The surface this nanobody covers is mostly loop. Its target, a peptidase C39-like domain-containing protein from Erysipelotrichales, offers one largely nonpolar stretch of tyrosine, proline, alanine and leucine, and another that runs from proline and valine through charged residues into a strand.

The target sequence, possibly one domain of a larger protein, is: MARVLNSYLFPGTSIPSADEPGYHVQTLSPDDHTQDASDTFSRRCVQNIDDGYPVFAAVDLNALYPALAHANHMVIVIGYEKNKDQITSYYIIDPYPPVQDEVHRGLKQFTAQELVRAILVNEEPAYIW

The starting binder is: QVQLVESGGGLVQAGGSLRLSCAASGSISSIIAAGWYRQAPGKQREVVATSAGRGLTDYADSVKGRFTISRDNDKNTVDLQMNNLKPEDTADYYCRAGIYLSSGVYRDYWGQGTQVTVSS

Every structure and binding outcome here is a prediction, with no experimental measurement behind it. Residues are numbered sequentially along each chain, not by an antibody scheme.

At the start, the binder's CDR1 meets target L68, V99 and D101, and CDR2 lies against target A67 and P98. CDR3 spans both stretches, while framework residue Y37 hydrogen-bonds to the backbone of target P66. Each variant is made from the best design so far, the incumbent, and compared with it.

Which direction does binding move with S30G? Downward, in the prediction. Binder S30, in CDR1, rests against target D101 and hydrogen-bonds to it. Glycine has no hydroxyl to offer the carboxylate and makes the loop more flexible. Either could matter, though the variant yields no reliable pose to inspect. The starting design remains the incumbent.

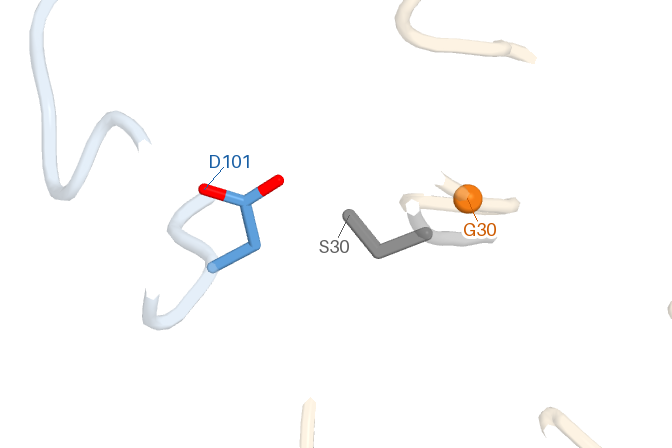
S30G is shown near target D101, with the old side chain in gray, the new one in orange and the target's residues in blue. In every panel, a dashed line is a polar contact in that particular model; the description keeps to bonds found in a majority of the models.

Does S29N improve on the incumbent? No, predicted binding declines. Binder S29, also in CDR1, only grazes target D101 and H104. Asparagine is longer and still polar, but this variant cannot be placed on the target with confidence. Serine's faint contacts do not explain the loss, and serine stays.

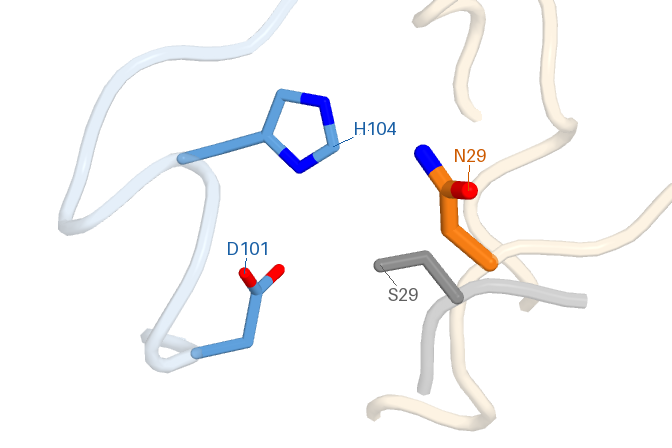
S29N is shown with target D101 and H104.

How would Y100F change the interaction? It is expected to weaken it. Binder Y100, in CDR3, lies against target D101, H104 and K108, and hydrogen-bonds to K108 and the backbone of L107. Phenylalanine keeps the ring and drops the hydroxyl. Lost hydrogen bonding is the natural inference, although there is no dependable model of the variant to confirm it.

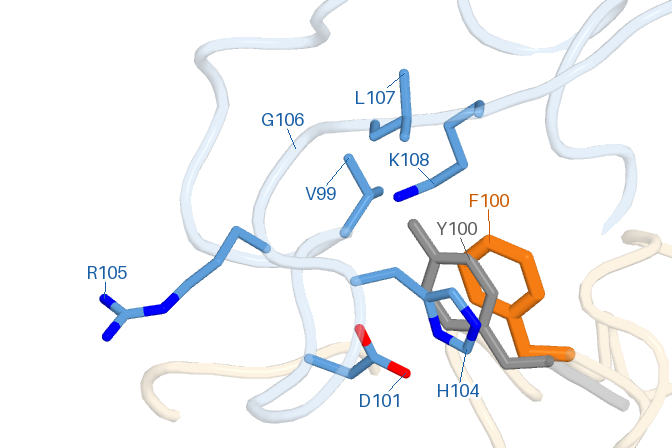
Y100F is shown among target V99, D101 and H104 through K108.

Does T50S push affinity up or down? Up, and by a large predicted margin. In CDR2, binder T50 sits against target A67, whereas serine, smaller by a methyl group, meets target L68. Further along the loop, binder R54 gains contact with target P97 and P98. The benefit may come from how CDR2 as a whole settles in this particular design, more than from the serine's own contact. T50S is carried forward into the new incumbent.

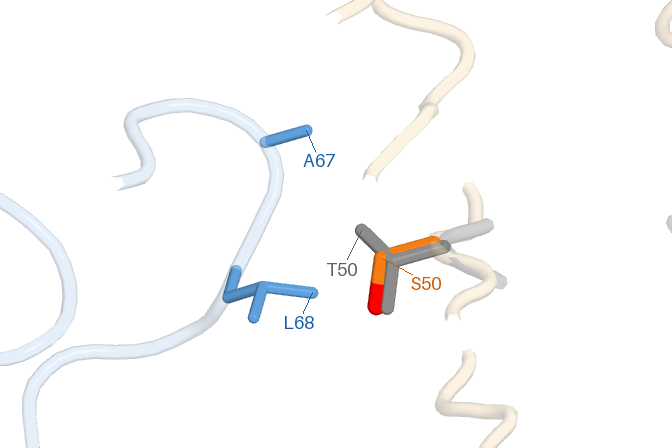
T50S is shown beside target A67 and L68.

Up, down or flat: binding after S30G, now on top of T50S? Far down, as computed. Binder S30 still hydrogen-bonds to target D101 in the incumbent, and glycine again leaves no trustworthy pose. A loss in both backgrounds suggests that this serine contributes something that the change in CDR2 cannot replace.

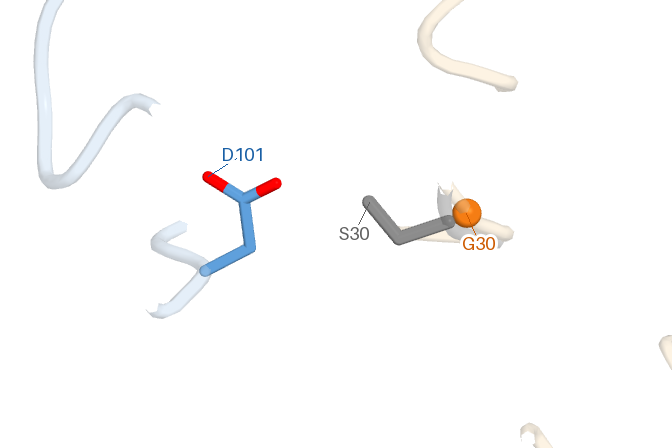
S30G is shown again with target D101.

Would S50Y compromise the binder's hold? Unlikely; the modelled hold stays about the same. Tyrosine keeps the serine's contact with target L68 and reaches A69 as well. There appears to be room for a large ring at binder position 50, but the extra contact brings no clear benefit, so the incumbent keeps serine.

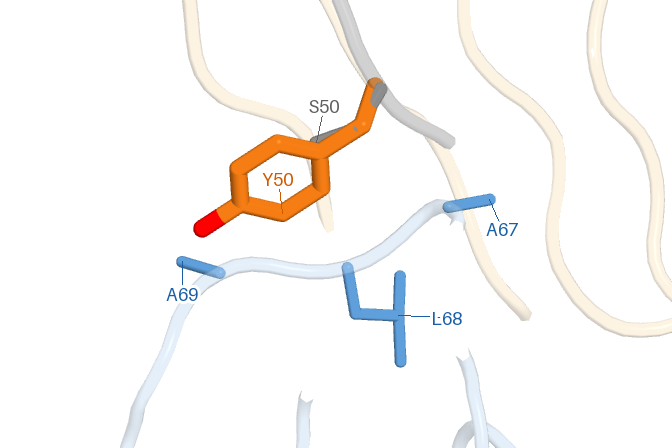
S50Y is shown with target A67, L68 and A69.

Which way does binding move with G35Q? Sharply downward, the prediction says. Binder G35, at the end of CDR1, just brushes target A67. Glutamine puts a long polar side chain where there was none, and no convincing bound arrangement emerges. It may crowd the target loop or the binder's own neighboring residues. Glycine stays.

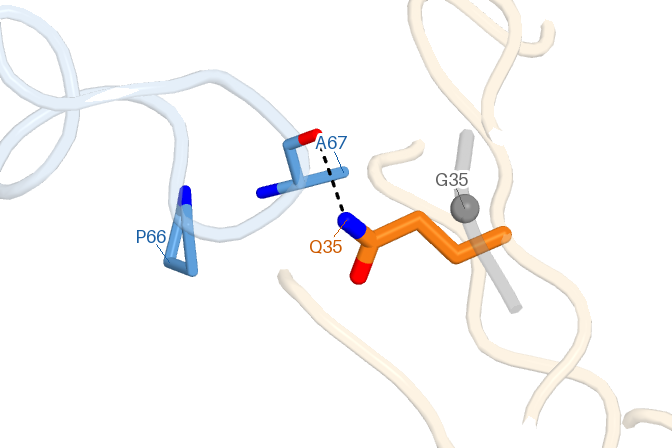
G35Q is shown near target P66 and A67.

Does the Y106F version bind better than the incumbent? No, its computed binding is far worse. Binder Y106, in CDR3, nestles against target Y65, K108 and F110, where aromatic rings and a lysine's hydrocarbon stem make good company for another ring. Phenylalanine ought to suit them too, yet the variant has no reliable pose. The hydroxyl seems to matter, but the tyrosine shows no hydrogen bond to the target, so the contacts leave the reason open.

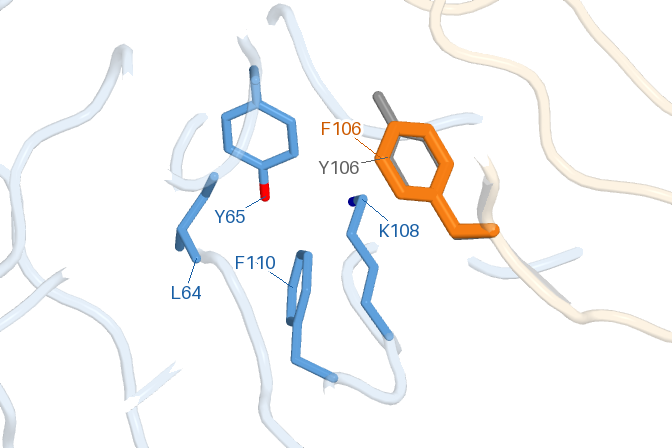
Y106F, laid onto the earlier design's pose, is shown with target L64, Y65, K108 and F110.

What would R96V do to the interaction? It is predicted to strengthen it. Binder R96, at the base of CDR3, leans on target P66. Valine keeps that contact and adds target A67, while binder S50 gains a hydrogen bond to the A67 backbone. A compact nonpolar side chain plausibly fits this proline and alanine patch better than a long charged one. The incumbent becomes T50S/R96V.

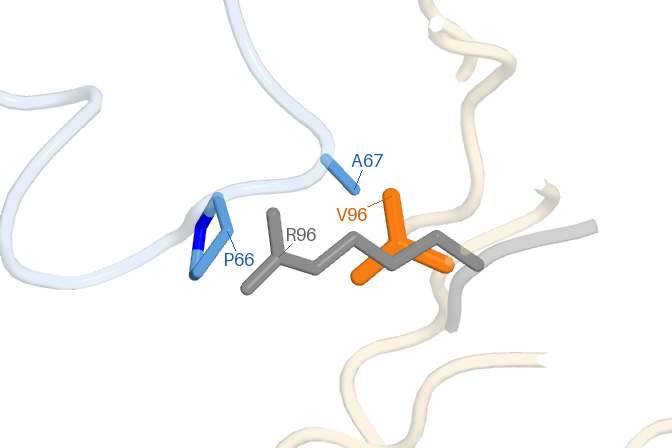
R96V is shown against target P66 and A67.

Does G104N nudge affinity up or down? Neither, it seems from the prediction. Binder G104, in CDR3, hardly reaches target H104, while asparagine lies against the histidine and hydrogen-bonds to it. A new polar contact must pay for the water it displaces, which may be why this one brings no net gain. The change is not kept.

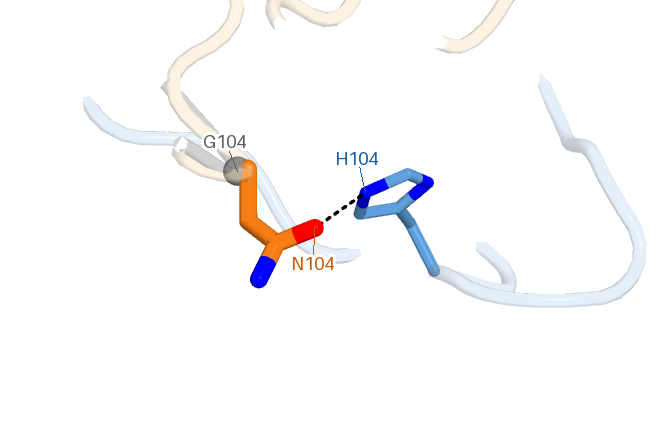
G104N is shown beside target H104.

Is binding up, down or flat after V96Y? Down, by a wide computed margin. Tyrosine touches target P66 and A67 just as valine does, but contacts shift around it. Binder A33 and S50 both lose target L68, and binder D108 loses target P66. New contacts, from binder S50 to target A67 and binder Y100 to target L107, do not compensate. The bulky ring probably pushes its neighbors out of position, which would fit valine also outperforming the larger arginine.

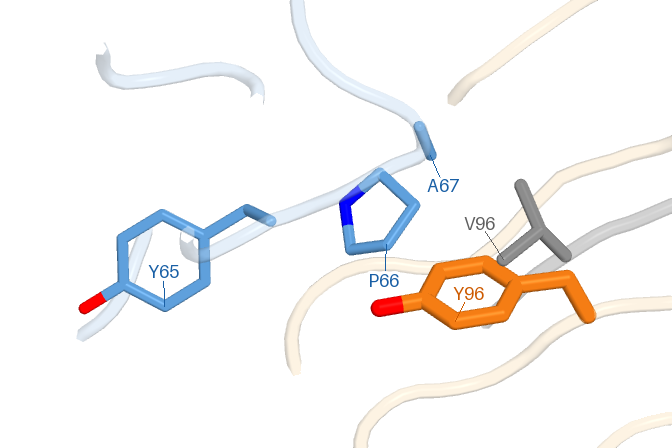
V96Y is shown with target Y65, P66 and A67.

Would the reversal S50T loosen the binder's grip? Probably not; predicted binding is about level. Threonine contacts both target A67 and L68, but lacks the serine's hydrogen bond to the A67 backbone. Serine's large earlier advantage does not reappear now that the binder carries V96, which suggests that the value of a change depends on its neighbors. The incumbent retains S50.

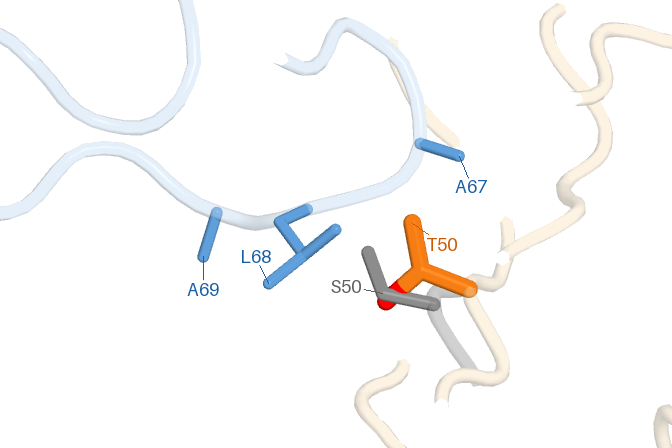
S50T is shown with target A67, L68 and A69.

Where does binding go with I32F? Steeply downward, as modelled. Binder I32, in CDR1, fits against target V99 and D101. Phenylalanine gives up those contacts and only skims target P98 and Q100. Binder S50 also loses its hydrogen bond to target A67, and binder Y100 its packing against target K108. The flat, larger ring appears to be a poor match for the space that branched isoleucine fills.

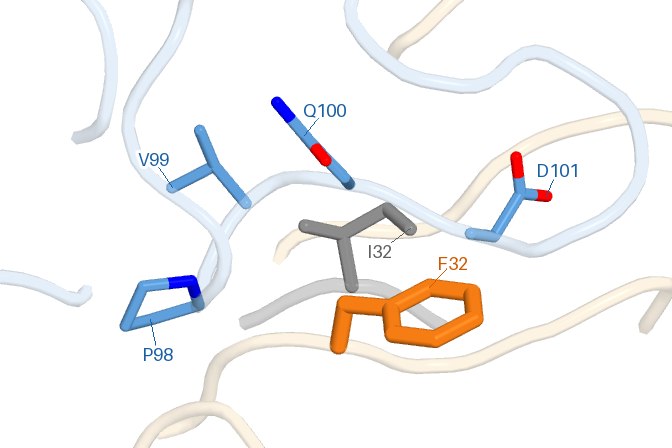
I32F is shown with target P98, V99, Q100 and D101.

Compared with the incumbent, does A34Y improve binding? Yes, predicted binding improves. Binder position 34, in CDR1, makes only glancing contact with target A67, whether it holds alanine or tyrosine, so the contacts do not explain the gain. The ring might steady the binder's own loops, but that is conjecture. The incumbent is now A34Y/T50S/R96V.

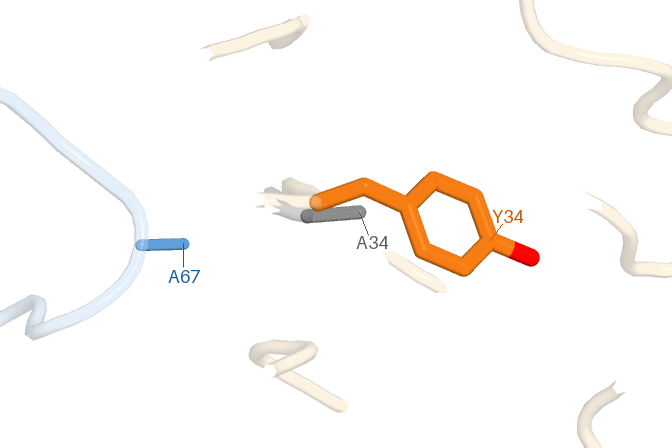
A34Y is shown near target A67.

How would D108R alter the interaction? It is expected to weaken it greatly. Binder D108, in CDR3, rests on target P66. Arginine keeps that contact, hydrogen-bonds to the backbone of target A63 and L64, and forms a salt bridge with target E114, while binder S50 loses its hydrogen bond to target A67. That looks like a good trade, so the contacts do not account for the fall. Reversing the charge may unsettle the base of CDR3. Aspartate stays.

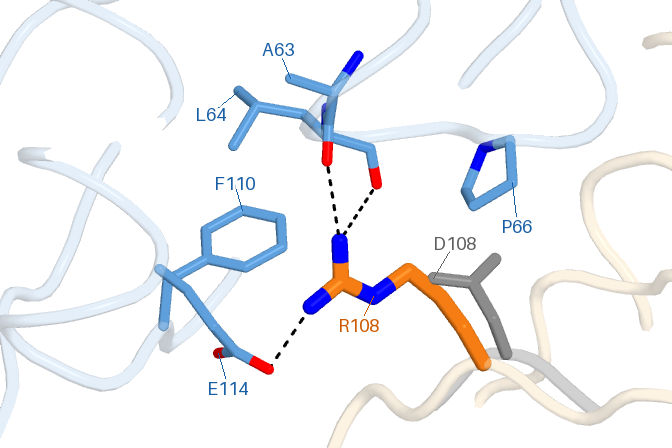
D108R is shown with target A63, L64, P66, F110 and E114.

Does Y100I send affinity up or down? Down, by prediction. Isoleucine still meets target D101, H104 and K108, but the tyrosine's hydrogen bonds to target L107 and K108 disappear. Binder S30 loses its hydrogen bond to target D101, binder I32 its contact with the same residue, and binder V96 its contact with target P66. New hydrogen bonds, from binder S50, S102 and G104 to target A69, H104 and Q109 respectively, do not make up the difference. Together with Y100F, this suggests that nonpolar bulk alone is not enough here.

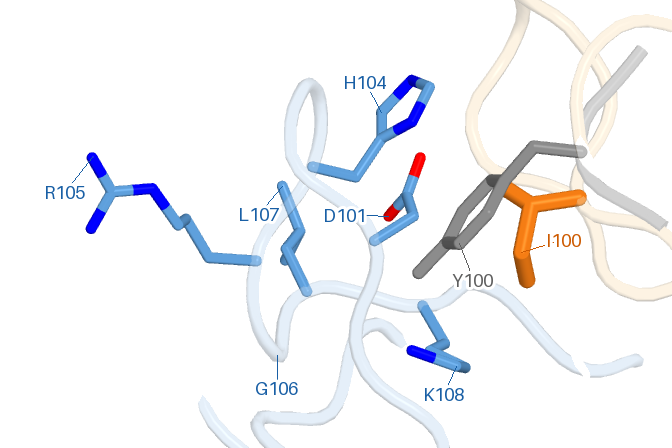
Y100I is shown among target D101 and H104 through K108.

The best design overall is A34Y/T50S/R96V, with a confidently modelled interface and far better predicted binding than the start. Its sequence is: QVQLVESGGGLVQAGGSLRLSCAASGSISSIIAYGWYRQAPGKQREVVASSAGRGLTDYADSVKGRFTISRDNDKNTVDLQMNNLKPEDTADYYCVAGIYLSSGVYRDYWGQGTQVTVSS

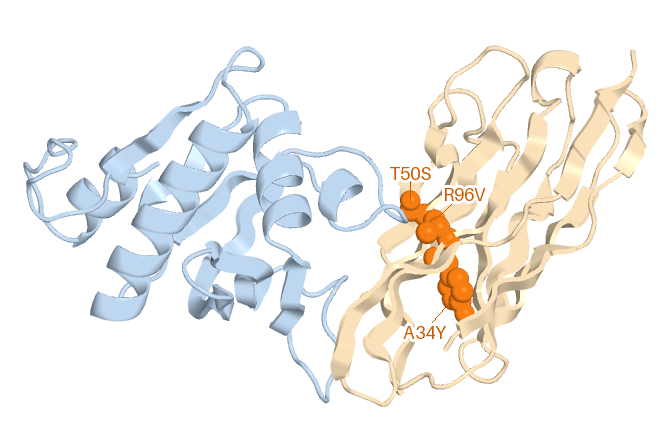
The whole final complex is shown with the target in pale blue, the binder in pale orange and the side chains that differ from the start as orange spheres.

Around target P66 to L68, the predictions favor compact side chains at binder positions 35 and 96, namely glycine and valine, with binder Y37, D108 and W110 also gathered against P66. Binder position 50 is more forgiving: serine is never clearly beaten, but tyrosine and threonine each match it in one background. Tyrosine is favored over alanine at binder position 34, for reasons the interface does not reveal.

Along the other stretch, binder A52, G53, R54 and L56 cover target P98. The predictions favor serine at binder position 30 to hydrogen-bond with target D101, branched isoleucine at 32 against target V99, and tyrosines at 100 and 106, both touching target K108. They disfavor stripping those hydroxyls, adding bulk at binder positions 29, 32, 35 or 96, and putting arginine at 108. On this surface, a new contact does not by itself improve predicted binding, so each change is best judged by what happens across the whole interface.